Side-chain swaps in a minibinder against a BadM/Rrf2 regulator

The target is a BadM/Rrf2 family transcriptional regulator from Actinomycetes.

Target sequence: MRLTAKTDYALRAVCQLASRPGGATSDRISEAEGIPQRFLEAILRDLRRAGLVTSRRGPDGGHALAVDAETLTVADVIRAIDGPLALVRNLRPEQLDYRGASTALQDVWVALRAGERAILEATTVAMVVRDELPEVVLDRLPERRPPYEIGLDI

Starting binder: PHNYTPEQRARAERIRDEGSNVAFKLFGEAMAAHADGIITDEEFEEAVAALQRFLEALEDLVN

Modelled complex:
Amino acid sequence: MRLTAKTDYALRAVCQLASRPGGATSDRISEAEGIPQRFLEAILRDLRRAGLVTSRRGPDGGHALAVDAETLTVADVIRAIDGPLALVRNLRPEQLDYRGASTALQDVWVALRAGERAILEATTVAMVVRDELPEVVLDRLPERRPPYEIGLDI
Amino acid sequence: PHNYTPEQRARAERIRDEGSNVAFKLFGEAMAAHADGIITDEEFEEAVAALQRFLEALEDLVN
């Protein structure tokens, strides 16, 4: 799987919003996550269209998650921005027509997608912000990653 | 401010949405070229600034 810059920045923006009760202005998100302002504004528009973010105008305006960070998965954000996970030539593995010596490749791609979904659908935005990742992620990490402490409450 | 009909507004929004997709693609290509050392810090900053002005113009087209 190859994440686009847009999707990477969208995930960063969503995590920033999850870390801030009451939301944040686009300027604050841009500074905190290092996202160029106009790209962030376009991302926030797409997140609003997908129902993941709400926004208010005016001097007390800003952006907030429209859904619970405890249930919003990394997969949900990716699908909202890029569409379906784990495509091969823009097709789901089950849609590919293999024959001859390559027939078993379809099962390889099906298994790959299942693995990607197992990680991404088990990981919520709240888990990322708290650095409390699910076992399916922790079990696949290289050895001896020290725990992080995050100075943010969720 | 634009006084678009609903049909004209939909067309302007389609232009902005399509233009935004192009800008994100070019931004990703510029990031990769910068990471590979093909373009300088200054060239990358200029490219990003130009893309941001383009996105701003697309917003003005709609608003």
């Amino acid at each position: 799987m190859r994440l686009t810059a847009k999707t990477d920045y969208a995930l960063r923006a969503v995590c920033q919003l999850a870390s801030r009760p009451g939301g944040a202005t686009s300027d604050r998100i841009s500074e905190a996550e290092g996202i160029p302002q106009r790209f962030l504004e376009a991302i926030l528009r797409d997140l609003r269209r997908a129902g993941l973010v709400t926004s208010r105008r005016g001097p007390d305006g800003g952006h907030a998650l429209a859904v619970d960070a405890e249930t919003l998965t990394v997969a949900d954000v990716i699908r909202a921005i890029d569409g379906p996970l784990a495509l091969v030539r823009n097709l789901r593995p089950e849609q590919l027509d293999y024959r001859g010596a390559s027939t078993a490749l379809q099962d390889v791609w099906v298994a790959l997608r299942a693995g990607e979904r197992a990680i991404l659908e088990a990981t919520t935005v709240a888990m990322v912000v708290r650095d409390e990742l699910p076992e399916v992620v922790l079990d696949r990490l290289p050895e001896r990653r020290p725990p992080y402490e995050i100075g943010l409450d969720i | 401010p634009h006084n678009y009909t609903p049909e004209q507004r939909a067309r302007a929004e389609r232009i902005r949405d399509e233009g935004s997709n192009v800008a994100f693609k070019l931004f990703g290509e510029a990031m990769a070229a910068h990471a590979d050392g093909i373009i300088t810090d200054e060239e990358f900053e200029e490219a990003v600034a130009a893309l941001q002005r383009f996105l701003e113009a697309l917003e003005d087209l709609v608003n």

All structures and binding effects described here were computed rather than observed.

1. The first variant combined A23Q and E56N. Binder A23 grazed target F39, while E56 lay along target R38 and formed a salt bridge with it. The complex was predicted to form far less readily than with the parent, the starting design. No reliable pose emerged. Lost charge pairing or crowding by the larger glutamine could have been responsible.

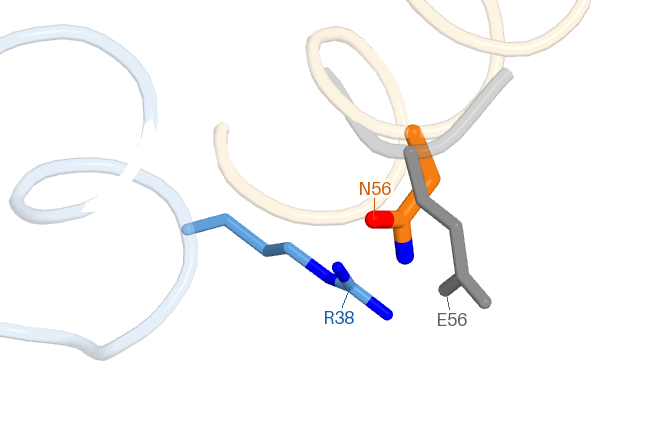
E56N beside target R38, with the old side chain gray, the new one orange and target residues blue. The close-ups each come from a single predicted structure, whose polar contacts are dashed; the text counts only contacts that most of the models share.

2. N21Y was paired with F24I. N21 only brushed target K6, whereas F24 nestled among target K6, F39, A42 and I43. Modeling suggested much looser binding and could not place the binder with confidence. A shorter, branched isoleucine may fill that pocket poorly, though the tyrosine could also have contributed.

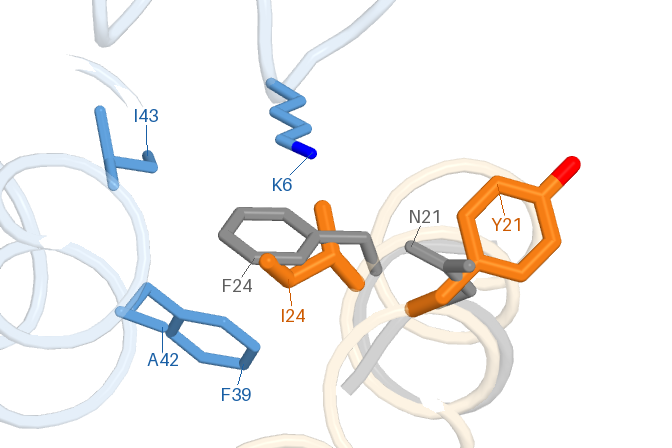
F24I and N21Y with target K6, F39, A42 and I43.

3. F24Y added a hydroxyl to the same ring, and L55F enlarged a second-helix leucine resting against target R38 and F39. Predicted affinity trailed the parent's by a wide margin. The pose was uncertain, so I can only suggest that the surface around target F39 had little room for extra bulk.

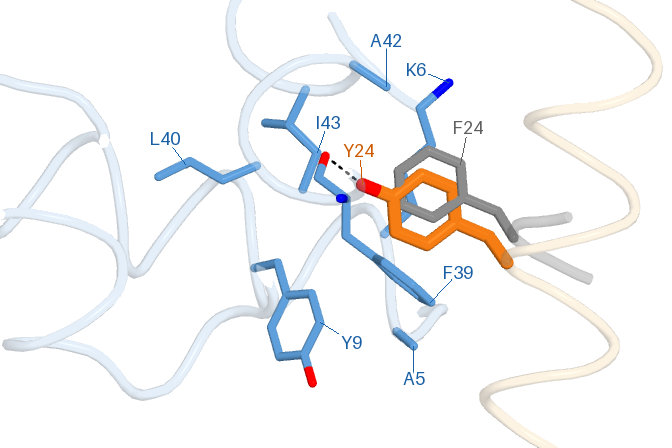
F24Y amid target residues including K6, Y9, F39, A42 and I43.

4. Next came R16K and N21P. R16 leaned on target R45, close to the positive charges of both that residue and target R49; N21 skimmed target K6. The pair made a weaker predicted binder. K16 kept the like-charge proximity without the packing, P21 made no lasting contact, and binder D17 lost its salt bridge to target R49. Proline may have disturbed the first helix.

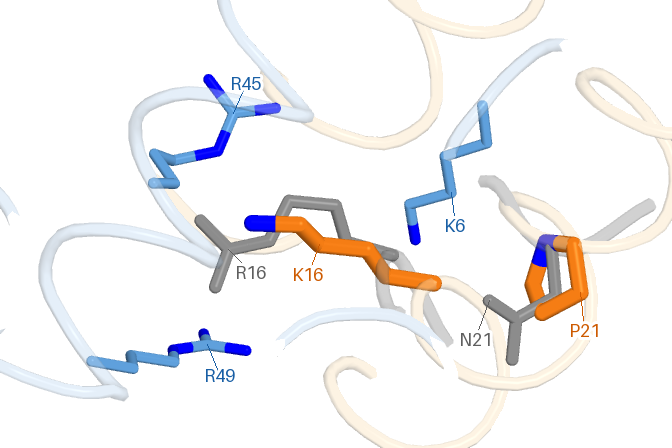
R16K and N21P near target K6, R45 and R49.

5. F24V shrank the ring in the pocket by target F39, and E56S removed the carboxylate paired with target R38. The complex was expected to form much less readily. No dependable pose was found, plausibly because both a hydrophobic anchor and a salt bridge had been given up.

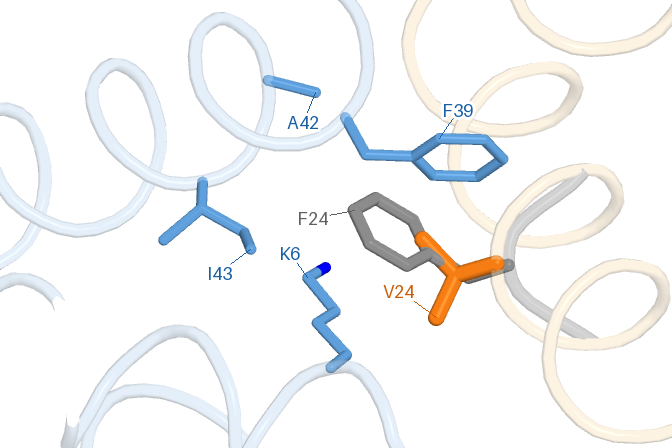
F24V laid onto the parent's pose, with target K6, F39, A42 and I43.

6. D36K came with Q52E. Binder D36 had no persistent target contact; Q52 lay against target P36, R38 and F39 and hydrogen-bonded to the backbone of target Q37 and R38. The model suggested tighter binding, and this variant became the parent. E52 kept those contacts, and K36 stayed off the interface. The contacts therefore do not explain the gain, although a carboxylate should suit backbone NH groups near the start of a helix, especially beside an arginine.

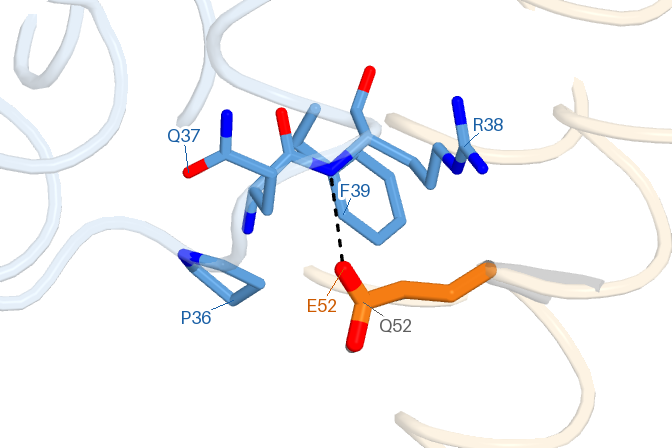
Q52E with target P36, Q37, R38 and F39.

7. M31A and E59S shortened two side chains: M31 reached target A5 and Y9, and E59 formed a salt bridge with target R45. Computed affinity fell below the parent's. Neither replacement held a contact with the target, so the cost probably came from lost packing, lost charge pairing or both.

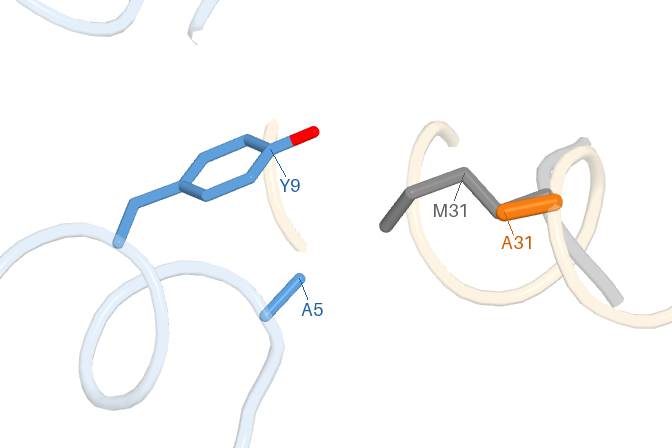
M31A opposite target A5 and Y9.

8. S20E was combined with F27L. In the parent, S20 made only glancing contact with target R45, and F27 sat against target Y9, P36 and F39. The result was a stronger predicted binder, and both swaps were carried forward. E20 packed against target A42 and formed a salt bridge with target R45, despite lying near the negative target D46. L27 retained target Y9 and F39 but not P36, and binder M31 lost target A5. The new salt bridge is an appealing explanation, but neither swap was tested alone.

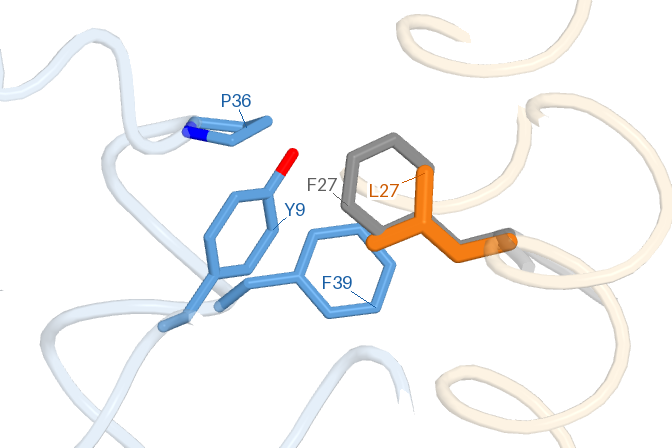
F27L with target Y9, P36 and F39.

9. M31I and L55Y replaced the methionine on target Y9 and the leucine on target R38 and F39. The complex was predicted to form far less readily. I31 scarcely reached Y9. Y55 kept R38 but left F39 for target A42, hydrogen-bonding to its backbone and to target R45, while binder E20 lost its contact with A42. The new hydrogen bonds apparently did not repay the lost hydrophobic packing.

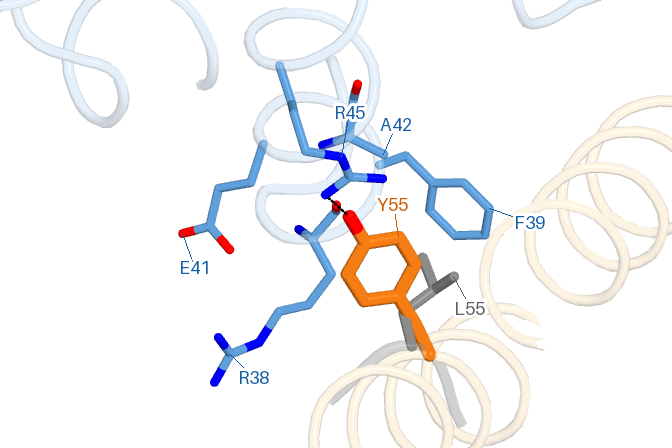
L55Y among target R38, F39, E41, A42 and R45.

10. D17Y and A23M changed the aspartate paired with target R49 and the alanine now resting on target F39. Modeled binding loosened sharply. Y17 lost the salt bridge and merely brushed target D46, while M23 stayed on F39. Binder N21 gained a hydrogen bond to target K6, but V48 and E52 lost target P36, V48 moved onto F39, and E20 left target A42. The larger methionine may have shifted the binder's seating.

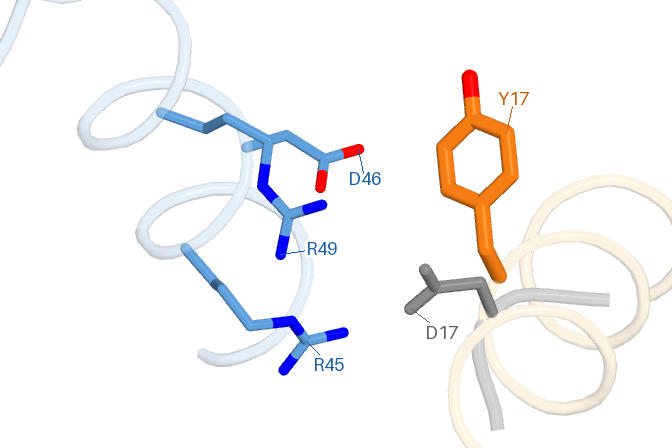
D17Y near target R45, D46 and R49.

11. R16E reversed the charge beside target R45 and R49, and E52Q restored glutamine at the site formed by target P36 through F39. Predicted affinity trailed the parent's. Q52 made the same contacts as E52, and E16 only grazed R45, forming no salt bridge. Binder E20 lost target A42, and E59 switched from target R45 to R38, near the like-charged target E41. The outcome fits a preference for glutamate at 52, though R16's packing may also matter.

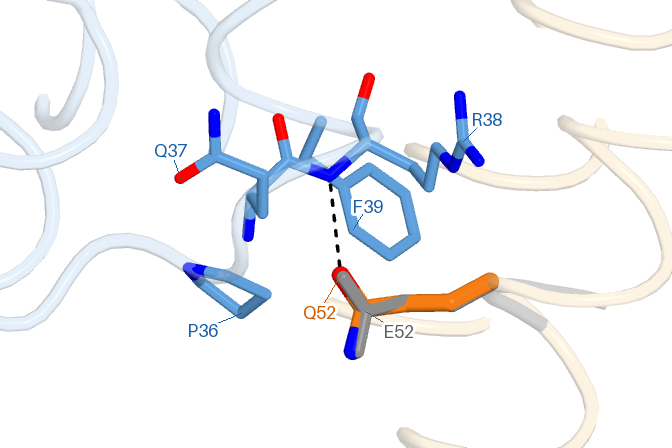
E52Q with target P36, Q37, R38 and F39.

12. N21W and E56Y put aromatics in place of the asparagine skimming target K6 and the glutamate paired with target R38. They gave a weaker predicted binder. W21 found no stable contact, and Y56 lay against R38 without the salt bridge. Packing alone seemed a poor substitute for charge pairing there.

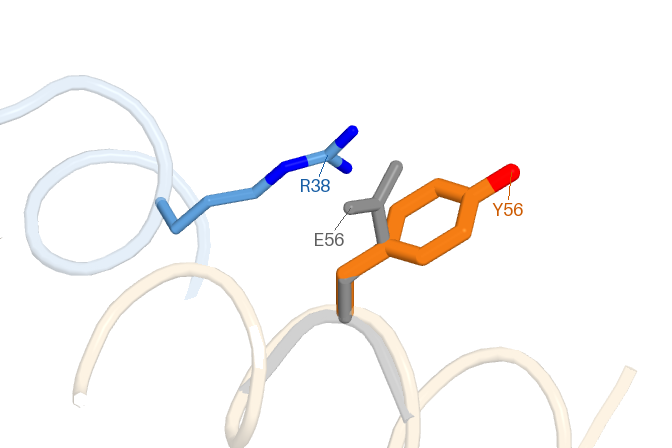
E56Y beside target R38.

13. E20M and E56W removed two glutamates, the first touching target A42 and paired with target R45, the second paired with target R38. The complex was expected to form much less readily. M20 hardly reached A42 or R45, while W56 still packed against R38. Losing both salt bridges probably outweighed any relief of repulsion from target D46.

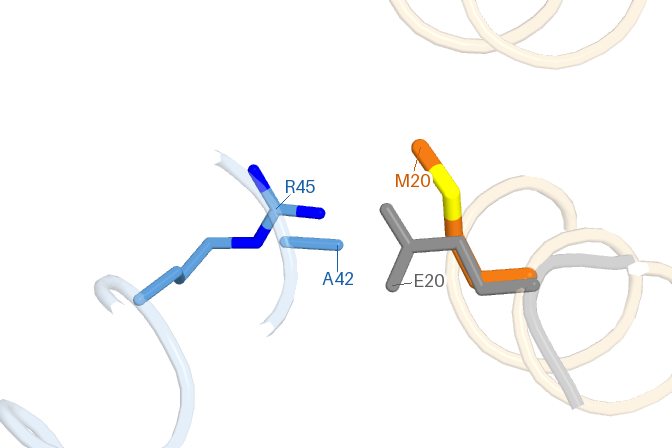
E20M with target A42 and R45.

14. D17I replaced the partner of target R49, and L51I moved the branch point of a side chain touching target F39. The model suggested far looser binding. I17 made no lasting contact. I51 still met F39, but binder A23 no longer did, and E20 lost target A42. The missing salt bridge and altered packing were both plausible causes.

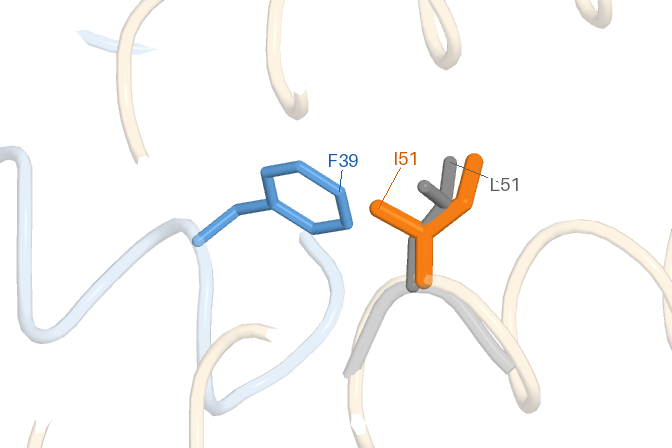
L51I beside target F39.

15. F24R put a charge into the pocket of target K6, F39, A42 and I43, and V48I lengthened the valine on target P36. Computed affinity fell far short of the parent's. The binder could not be placed reliably. Arginine would seem ill suited to a largely nonpolar site bordered by lysine.

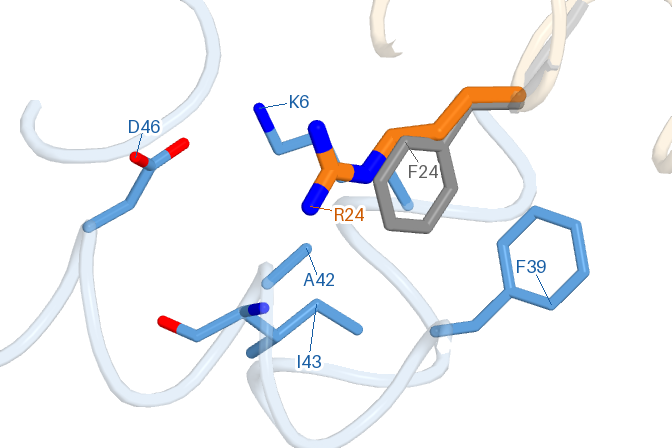
F24R laid onto the parent's pose, with target K6, F39, A42, I43 and D46.

16. R16N shortened the arginine leaning on target R45, and F24Y again added a hydroxyl in the pocket by target F39. The variant was a much weaker predicted binder. N16 just brushed R45, and binder E59 again traded it for target R38. Y24 kept target K6, F39 and I43 and hydrogen-bonded to the F39 backbone, but lost target A42. The hydroxyl may have pulled the ring out of its seat.

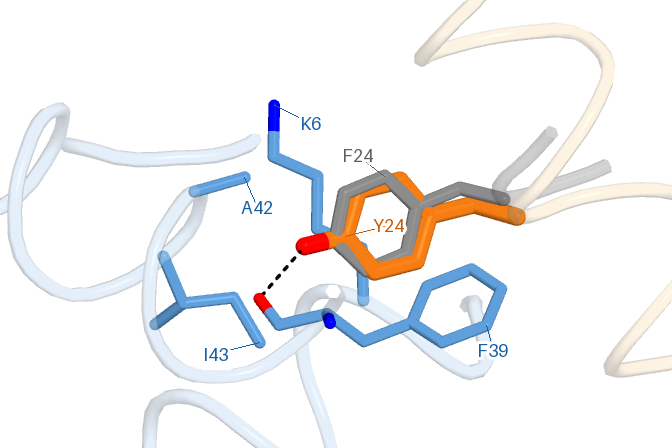
F24Y with target K6, F39, A42 and I43.

17. E52N and E56W altered both glutamates lying against target R38; E52 also touched target P36 and F39 and held the backbone of target Q37 and R38. The complex was predicted to form far less readily. N52 retained only its packing against R38, and W56 made slight contact with no salt bridge. Asparagine was probably too short to reach the backbone as glutamine and glutamate had.

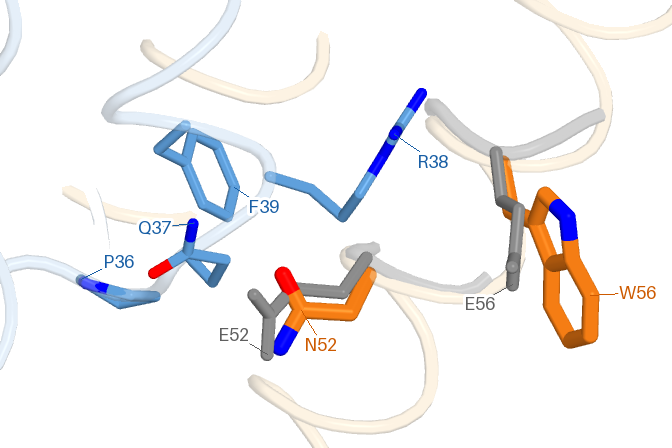
E52N and E56W with target P36, Q37, R38 and F39.

18. F24D replaced the pocket ring by target F39 with a carboxylate, while L27W enlarged the leucine against target Y9 and F39. Modeled binding loosened greatly, and no trustworthy pose emerged. Burying aspartate is usually costly, and tryptophan may have crowded the neighboring site.

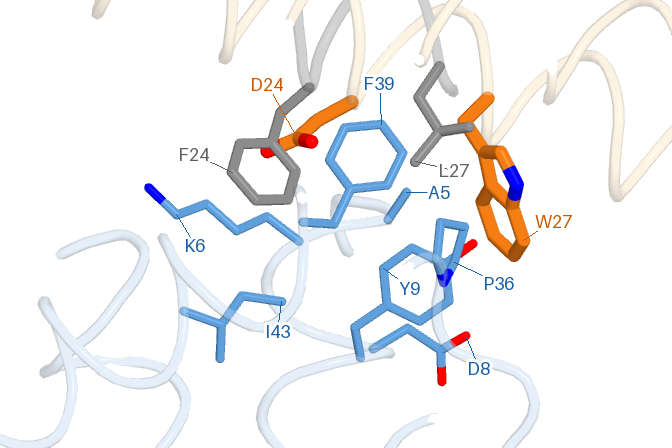
F24D and L27W amid target residues including K6, Y9, P36, F39 and I43.

19. R16Y and E20Y replaced two neighbors of target R45, the arginine leaning on it and the glutamate paired with it. Predicted affinity trailed the parent's badly. Y16 still lay against R45, and Y20 touched target K6, A42 and D46, hydrogen-bonding to D46. However, binder F24 lost A42 and E59 turned to target R38. With the E20 salt bridge also gone, R45 was left without its acidic partners, a likely cost.

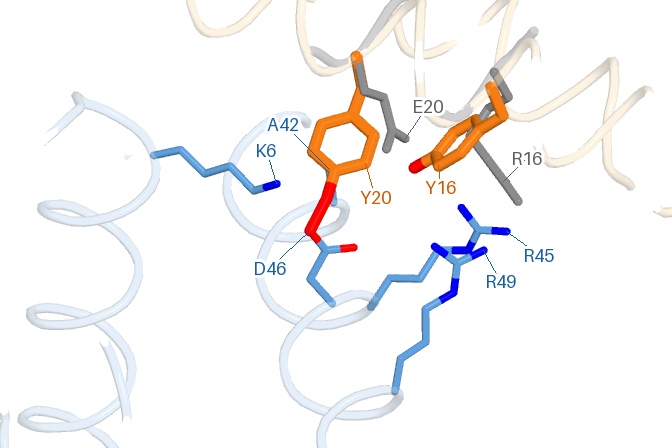
E20Y and R16Y with target K6, A42, R45, D46 and R49.

The best design was variant 8, carrying S20E, F27L, D36K and Q52E. It was predicted to bind far better than the starting design, with a confidently modeled interface.

Final binder: PHNYTPEQRARAERIRDEGENVAFKLLGEAMAAHAKGIITDEEFEEAVAALERFLEALEDLVN

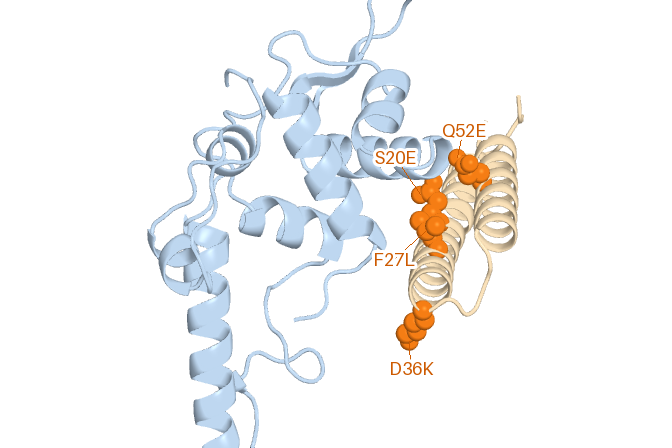
The final complex, with the target pale blue, the binder pale orange and side chains that differ from the start as orange spheres.

Since every variant changed two positions, preferences at single sites remain inferences. The predictions favor a snug hydrophobic patch around target F39. Binder F24 filled the adjoining pocket, and every variant replacing it fared much worse, even with tyrosine. Around it they favor small A23, leucines at 27, 51 and 55, M31 against target Y9 and V48 against target P36.

At the rim, the predictions favor acids facing the target's arginines: binder D17 for R49, E20 and E59 for R45, and E56 for R38. Position 52 appears to need the reach to hydrogen-bond to the backbone of target Q37 and R38, with glutamate the favored choice. Binder R16 seems worth keeping despite its positive neighbors. The changes to avoid are charge or a hydroxyl at 24, added bulk at 23 or 55, proline within the first helix, and trading salt bridges for hydrophobic or aromatic side chains.